# Shaping a nanobody for a PqqD family protein

How does a binder grip a surface that is greasy in one part and charged in the next? This site on a Streptomyces PqqD family protein sets strands bearing tryptophan, methionine and leucine beside a helical patch of acids and arginines. A nanobody must cover the first without stranding the charges of the second.

Target sequence: MPDLHPASTVHATITERGGMLLDVRGRGRWYALTGSGALWWRHLAKGATADEAADAVAAHFGSDPERVRADMRNLARELQDRRLLHVYSRGRWHR

Starting nanobody: QVQLVESGGGLVQAGGSLTLSCVASGRTSSITIMGWFRQAPGKEREFVAAITIAGGITNYADSVKGRFTISRDDAKNTVYLQMNSLKPEETAVYYCAAESVRRVGGKSKYTRYWGQGTQVTVSS

A model of the two together, with the target as the first chain:
């Protein structure tokens, strides 16, 4: 899983019951998060890798870690498609 | 497939209040968020407030926090914006927006819908 970073223009409202992501730059892109998605985002925003964040979510809810990782992979894909999440390669540009 | 109709705009004195309403119709079951944007003359459209359909999570532009409240009535597919302590610079066309998500061929398709807008004029 590559390193994922919240886009710098995204504001998040995170609660135990879910959350909302909002890109405040005029376009008003937004995304509604479930409770598990909101917790995942919170960990990611604090610097966890996507898999570390997923494992923390699985531990919090007592869920199967492999299923949570798969669910969060799907969430990450959707957020990238919405330009709310950026892919950050661990390596530098090849030269 | 989703129509949004705003109402409640009008002329109000500074310091006054207005309630805007937005009714969604059509294929509303796929809507995940509804909210409000506004556009003053010569300015870009800007975010005002939004609410998630599941969980009722709200978010507000900094300029309206504490004065505006977004809410919804699930039974009527209606979102409200209560605007208190209105300022002249809040004169704008207010647009309702909604976003739907549908799965098509295993992929999520996102569609943003806009209302026609309702004029709010705050006199000094």
């Amino acid at each position: 899983m590559p390193d994922l970073h919240p886009a710098s223009t995204v504001h998040a409202t995170i609660t135990e019951r879910g959350g909302m992501l909002l890109d405040v730059r005029g376009r008003g892109r937004w995304y509604a998060l479930t409770g598990s998605g909101a917790l995942w985002w919170r960990h990611l925003a604090k610097g966890a890798t996507a898999d570390e964040a997923a494992d923390a979510v699985a531990a919090h809810f007592g869920s199967d870690p492999e299923r949570v990782r798969a669910d969060m992979r799907n969430l990450a894909r959707e957020l990238q498609d919405r330009r709310l999440l950026h892919v950050y390669s661990r390596g530098r540009w090849h030269r | 497939q989703v129509q949004l109709v705003e109402s409640g705009g009008g002329l109000v004195q500074a310091g006054g209040s207005l309630t805007l309403s937005c009714v969604a119709s059509g294929r509303t079951s796929s809507i995940t968020i509804m909210g409000w944007f506004r556009q003053a003359p010569g300015k870009e459209r800007e975010f005002v407030a939004a609410i998630t359909i599941a969980g009722g999570i709200t978010n507000y532009a900094d300029s309206v926090k504490g004065r505006f409240t977004i809410s919804r009535d699930d039974a009527k597919n209606t979102v409200y914006l209560q605007m208190n302590s209105l300022k002249p610079e809040e004169t704008a066309v207010y647009y309702c927006a909604a976003e739907s998500v549908r799965r098509v061929g295993g992929k999520s398709k996102y569609t943003r819908y806009w209302g026609q807008g309702t004029q709010v004029t705050v006199s000094s």

All structures and binding outcomes here come from computation, not measurement. Numbering runs sequentially along each chain, without an antibody scheme. Each round mutates the parent, the best nanobody so far.

## Round 1

Is glycine 35 to serine with alanine 97 to tyrosine an upgrade? No, it is a large predicted downgrade, with no reliable pose. The binder's Ala97 rests against target Trp30, which Gly35 grazes. Larger side chains may take space the indole needs.

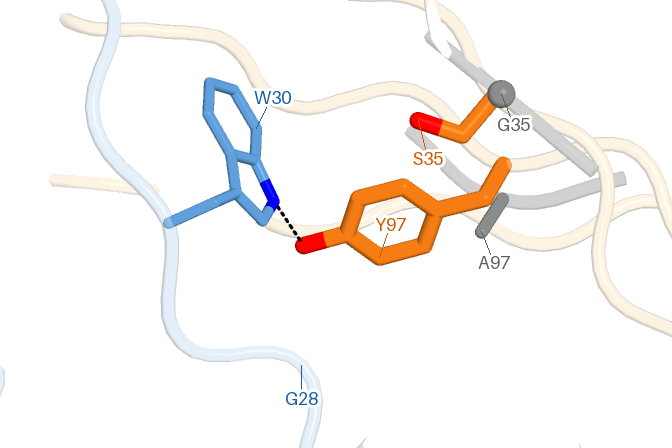
Tyr97 and Ser35 with target Gly28 and Trp30, with old side chains gray, new ones orange and target residues blue. Each close-up shows one of several predicted models, with close polar atoms joined by dashes; the text goes by what most predictions agree on, which may be fewer bonds.

## Round 2

Should threonine 32 to tyrosine with serine 108 to asparagine count as a downgrade? No, the prediction is a lateral move. Tyr32 reaches target Tyr31 and Ala32, but the binder's Ile33 loses both, and its Arg103 loses a salt bridge to target Glu78. Asn108 keeps serine's hydrogen bond to Glu78. Gains and losses may cancel, and the parent stays.

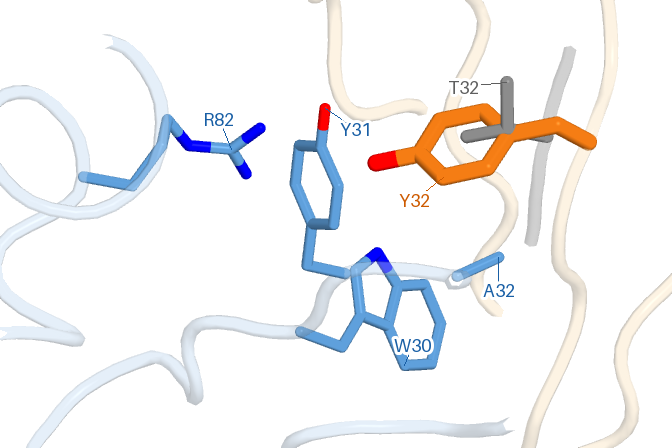
Threonine 32 to tyrosine, with target Trp30, Tyr31, Ala32 and Arg82.

## Round 3

Does isoleucine 33 to leucine with alanine 98 to tryptophan damage binding? It does not; predicted binding is stable, and the parent stays. Leu33 keeps isoleucine's contacts with target Trp30, Tyr31 and Ala32 and adds Met20, as suits a similar greasy side chain. Trp98 finds no lasting contact.

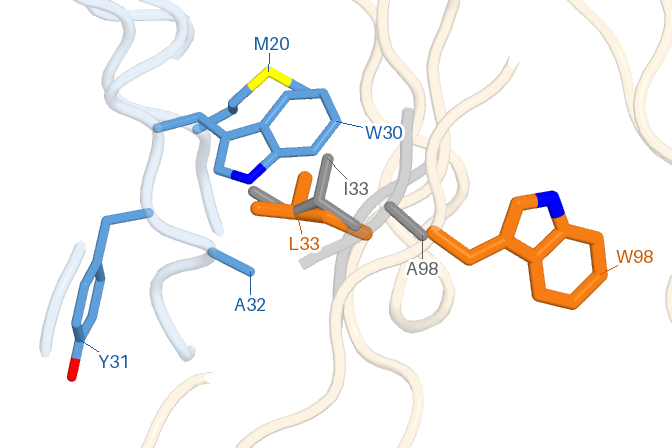
Leu33 and Trp98 with target Met20, Trp30, Tyr31 and Ala32.

## Round 4

Is it true that alanine 50 to leucine with threonine 52 to tyrosine leaves binding about equal? False; the variant is predicted to bind far worse and has no dependable pose. Both original CDR2 residues touch target Met20, with Ala50 also against Trp30 and Thr52 against Ala32. The fit probably leaves little spare room.

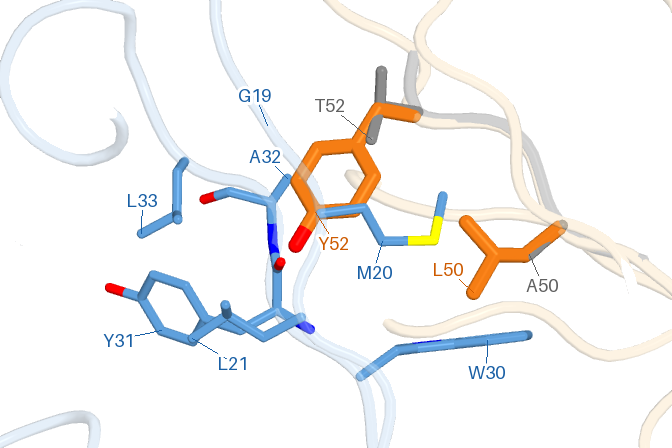
Tyr52 and Leu50 laid onto the parent's pose, near target Met20, Trp30 and Ala32.

## Round 5

After glycine 35 to leucine and isoleucine 51 to valine, does the nanobody bind more or less avidly? Less avidly, the prediction says. Leu35 only skims target Leu22 and Gly28, and Val51 loses isoleucine's faint touch on Met20. The binder's Phe37 leaves target Trp30, and Ile33 leaves Tyr31 and Ala32, suggesting that added bulk shifts the fit.

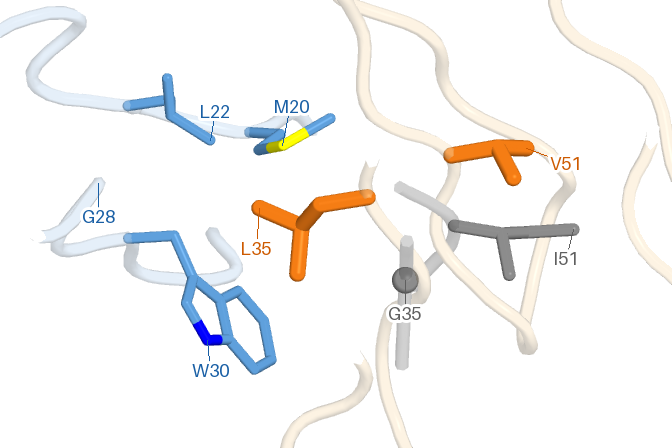
Leu35 and Val51 with target Met20, Leu22, Gly28 and Trp30.

## Round 6

Does isoleucine 33 to phenylalanine with alanine 50 to tyrosine improve binding? No, predicted binding is far worse, and no convincing complex forms. Both original residues already lie against target Trp30, so the new rings may crowd it.

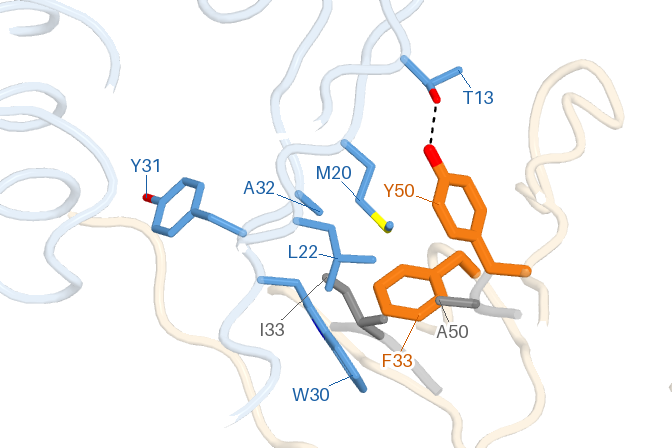
Tyr50 and Phe33 with target Met20, Trp30, Tyr31 and Ala32.

## Round 7

Is isoleucine 33 to tyrosine with asparagine 59 to lysine an upgrade? No, a steep predicted downgrade, without a trustworthy pose. Tyrosine puts a ring where aliphatic side chains fit. The binder's Asn59 hydrogen-bonds to target Thr13 and touches Met20, a role that long, charged lysine may fill poorly. Either mutation could be responsible.

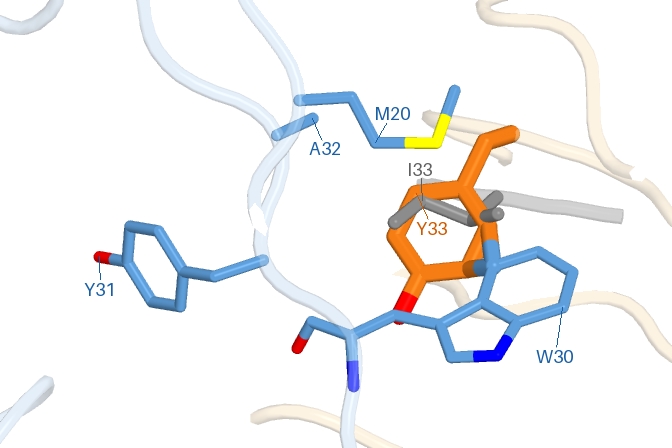
Isoleucine 33 to tyrosine, with target Met20, Trp30, Tyr31 and Ala32.

## Round 8

Should threonine 32 to isoleucine with glutamate 99 to tryptophan be considered a downgrade? Yes, a large predicted one, with no settled pose. The binder's Thr32 hardly meets the target, but Glu99 lies against target Trp30 and pairs with Arg82. Tryptophan removes that charge and adds bulk, making it the likelier cause.

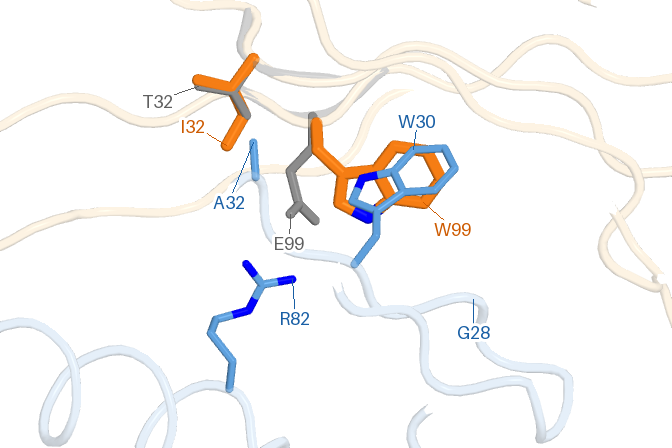
Trp99 and Ile32 laid onto the parent's pose, near target Trp30, Ala32 and Arg82.

## Round 9

Is binding damaged by isoleucine 51 to phenylalanine with isoleucine 57 to methionine? It is; predicted binding suffers badly and the pose becomes uncertain. The binder's Ile57 nestles against target Thr13, Thr15, Gly18 and Gly19, a surface that flexible methionine may fit less well. Ile51 scarcely touches the target, so a ring there might instead distort CDR2.

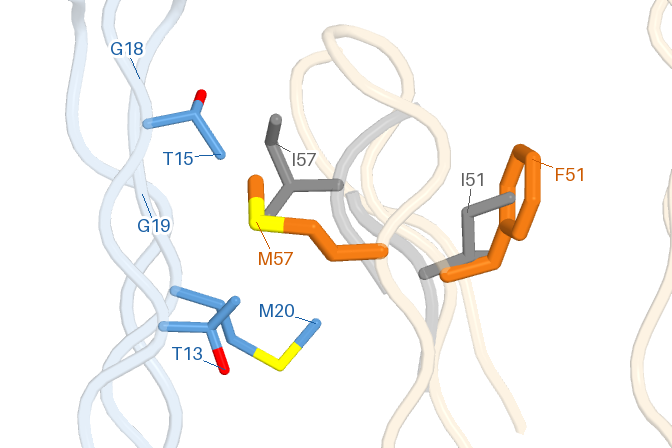
Met57 and Phe51 with target Thr13, Thr15, Gly18, Gly19 and Met20.

## Round 10

With glycine 35 to leucine and tyrosine 110 to histidine, variant and parent bind about equally: true or false? False; the variant is predicted to bind worse. His110 keeps tyrosine's packing against target Tyr31 and Arg82 but hydrogen-bonds to Arg82 instead of Glu78. Leu35 now presses on target Trp30, while the binder's Ala50 loses it. Leu35 also appears in round 5, so it is a suspect, though never tested alone.

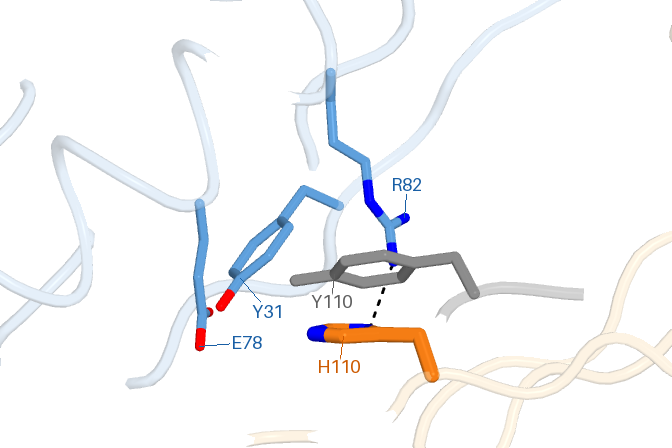
Tyrosine 110 to histidine, with target Tyr31, Glu78 and Arg82.

## Round 11

Is binding more or less avid after alanine 97 to glutamate and arginine 112 to glycine? Far less, by prediction, and no clear pose emerges. Glu97 puts a charge where a methyl meets target Trp30. Glycine removes the arginine side chain that lines Trp30 and hydrogen-bonds to the backbone of target Gly28. Both could be costly.

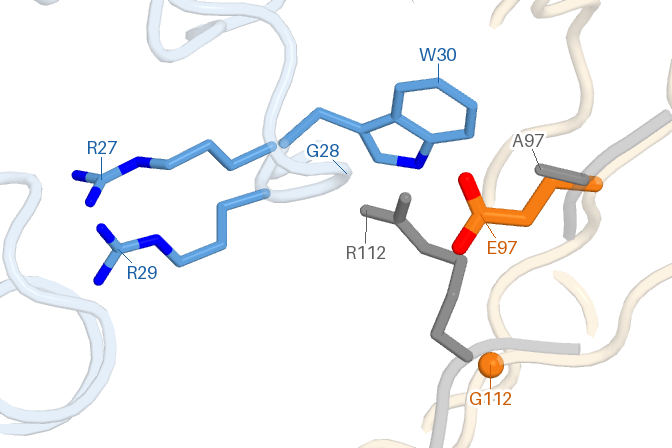
Gly112 and Glu97 with target Arg27, Gly28, Arg29 and Trp30.

## Round 12

Does alanine 97 to tryptophan with tyrosine 110 to lysine improve binding? No, it makes predicted binding much worse, leaving no credible pose. Trp97 may crowd target Trp30, while Lys110 replaces a ring lying against target Tyr31 and Arg82 with a charge that could repel the arginine.

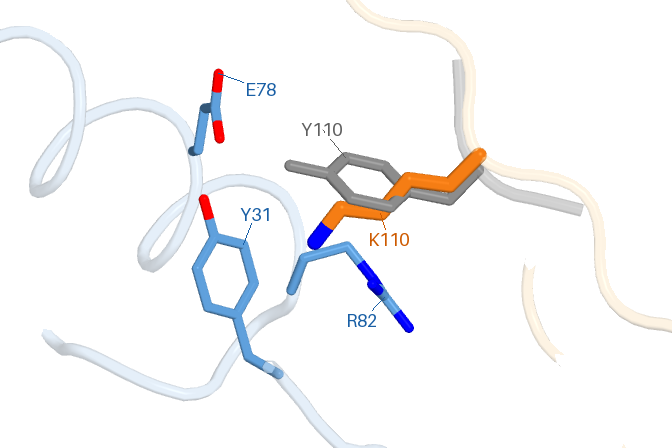
Tyrosine 110 to lysine laid onto the parent's pose, near target Tyr31, Glu78 and Arg82.

## Round 13

Is glycine 35 to histidine with serine 108 to lysine an upgrade? No, a major predicted downgrade, with the pose unresolved. Lysine could in principle pair with target Glu78, but may be too long to replace serine's close hydrogen bond. His35 also adds bulk beside target Trp30.

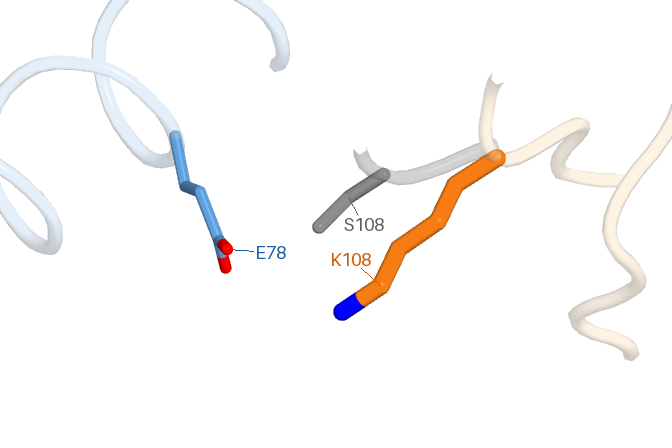
Serine 108 to lysine, with target Glu78.

## Round 14

Should glycine 55 to alanine with tyrosine 110 to proline count as a downgrade? No, it is a predicted upgrade and becomes the parent. Where glycine has no steady contact, Ala55 touches target Arg17 and forms a backbone hydrogen bond with it. Pro110 keeps target Arg82 but gives up Tyr31 and the hydrogen bond to Glu78. The binder's Glu99 trades its salt bridge for a hydrogen bond to target Trp30. The new CDR2 contact or stiffer loops may outweigh the losses.

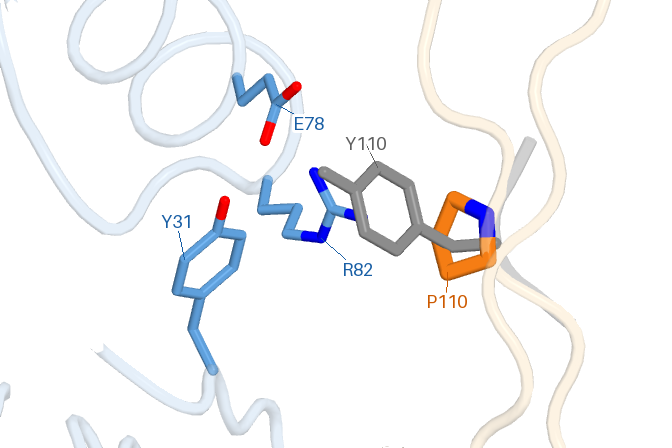
Tyrosine 110 to proline, with target Tyr31, Glu78 and Arg82.

## Round 15

Does alanine 98 to threonine with proline 110 to phenylalanine damage binding? It does not; predicted binding improves, and this variant becomes the parent. Phe110 extends proline's contact with target Arg82 to Tyr31 and Asp81. The binder's Glu99 swaps back to its Arg82 salt bridge, although Ala55 loses its hydrogen bond. Thr98, like alanine, only brushes target Trp30, so the ring is the likelier contributor.

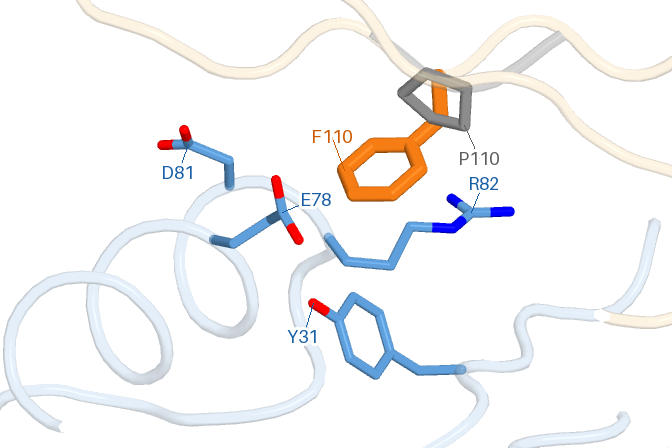
Proline 110 to phenylalanine, with target Tyr31, Glu78, Asp81 and Arg82.

## Round 16

Is it true that lysine 107 to serine with phenylalanine 110 to alanine leaves binding about equal? False; predicted binding is worse. Lys107 lies against target Asp81, which serine hardly reaches. Ala110 loses target Tyr31 and Asp81 and merely grazes Arg82. Both truncations plausibly leave the helical patch less covered.

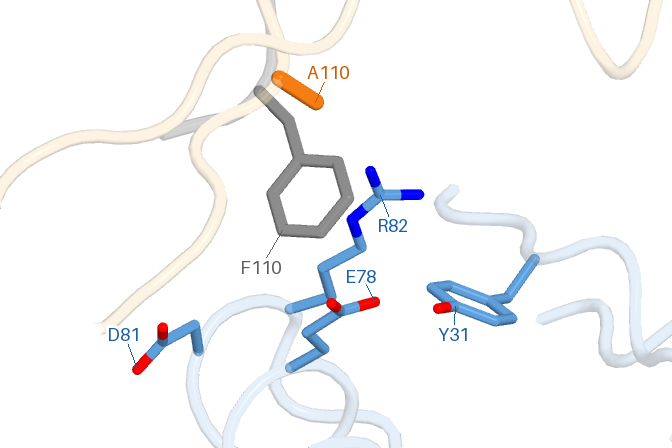
Phenylalanine 110 to alanine, with target Tyr31, Glu78, Asp81 and Arg82.

## Round 17

After alanine 50 to phenylalanine and threonine 52 to phenylalanine, is binding more or less avid? Much less avid in the model, with no reliable pose. As in round 4, larger residues replace a compact pair against target Met20, suggesting that greasy chemistry cannot make up for excess size.

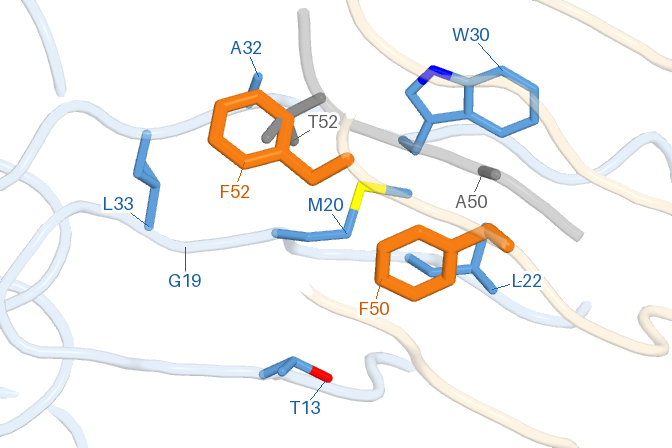
Phe52 and Phe50 with target Met20, Trp30 and Ala32.

## Round 18

Does arginine 103 to lysine with serine 108 to glutamine improve binding? No, predicted binding is far worse. Lys103 has no steady contact, whereas the parent's arginine sits near the like charge of target Arg77. Ser108 touches and hydrogen-bonds to target Glu78 and Asp81, the latter through backbone; Gln108 merely touches Glu78. Those lost bonds are the likelier cause.

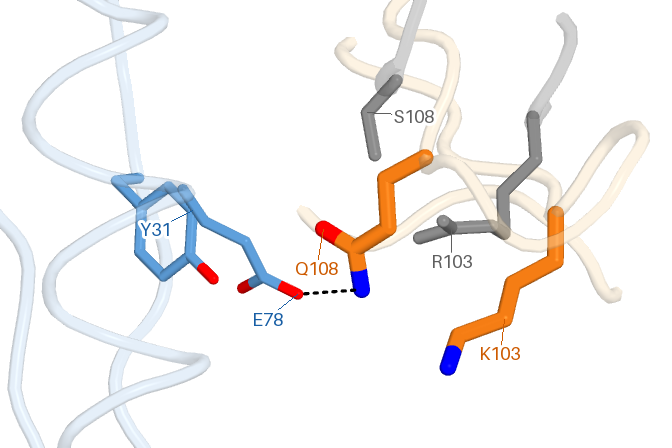
Gln108 and Lys103 near target Tyr31 and Glu78, with the old binder laid onto the new pose.

## What does this target want from a binder?

The best design comes from round 15 and carries glycine 55 to alanine, alanine 98 to threonine and tyrosine 110 to phenylalanine. It is predicted to bind far better than the start, with a confidently modelled interface.

Final nanobody: QVQLVESGGGLVQAGGSLTLSCVASGRTSSITIMGWFRQAPGKEREFVAAITIAAGITNYADSVKGRFTISRDDAKNTVYLQMNSLKPEETAVYYCATESVRRVGGKSKFTRYWGQGTQVTVSS

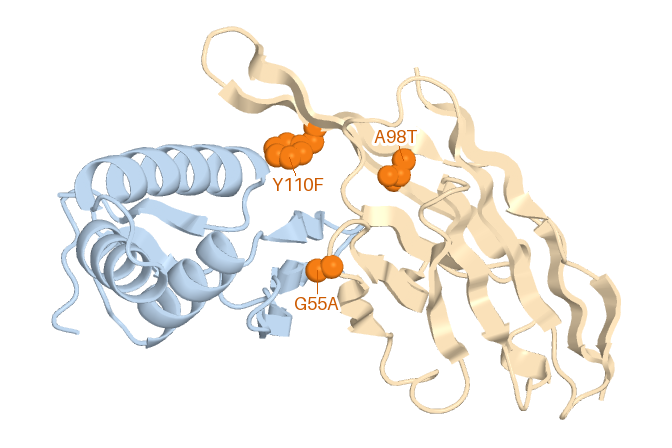
The final complex, with the target pale blue, the binder pale orange and side chains that differ from the start as orange spheres.

The predictions favor a close fit around target Trp30 and Met20: binder Gly35, Ala50, Thr52 and Ala97 stay small, position 33 stays aliphatic, and Phe37 and Arg112 line the indole. Along the strands and loops, the favored design keeps binder Phe47 on target Leu22, Ile57 on Thr15 and its neighbors, Asn59 bonded to Thr13, and Ala55 against Arg17.

At the helical patch, they favor binder Glu99 opposite target Arg82, Lys107 beside Asp81, a short polar residue at 108 for Glu78, and phenylalanine at 110 spanning Tyr31, Asp81 and Arg82. They disfavor added bulk or charge against Trp30 and long side chains at 108. Because every round pairs mutations, these single-position preferences remain inferences.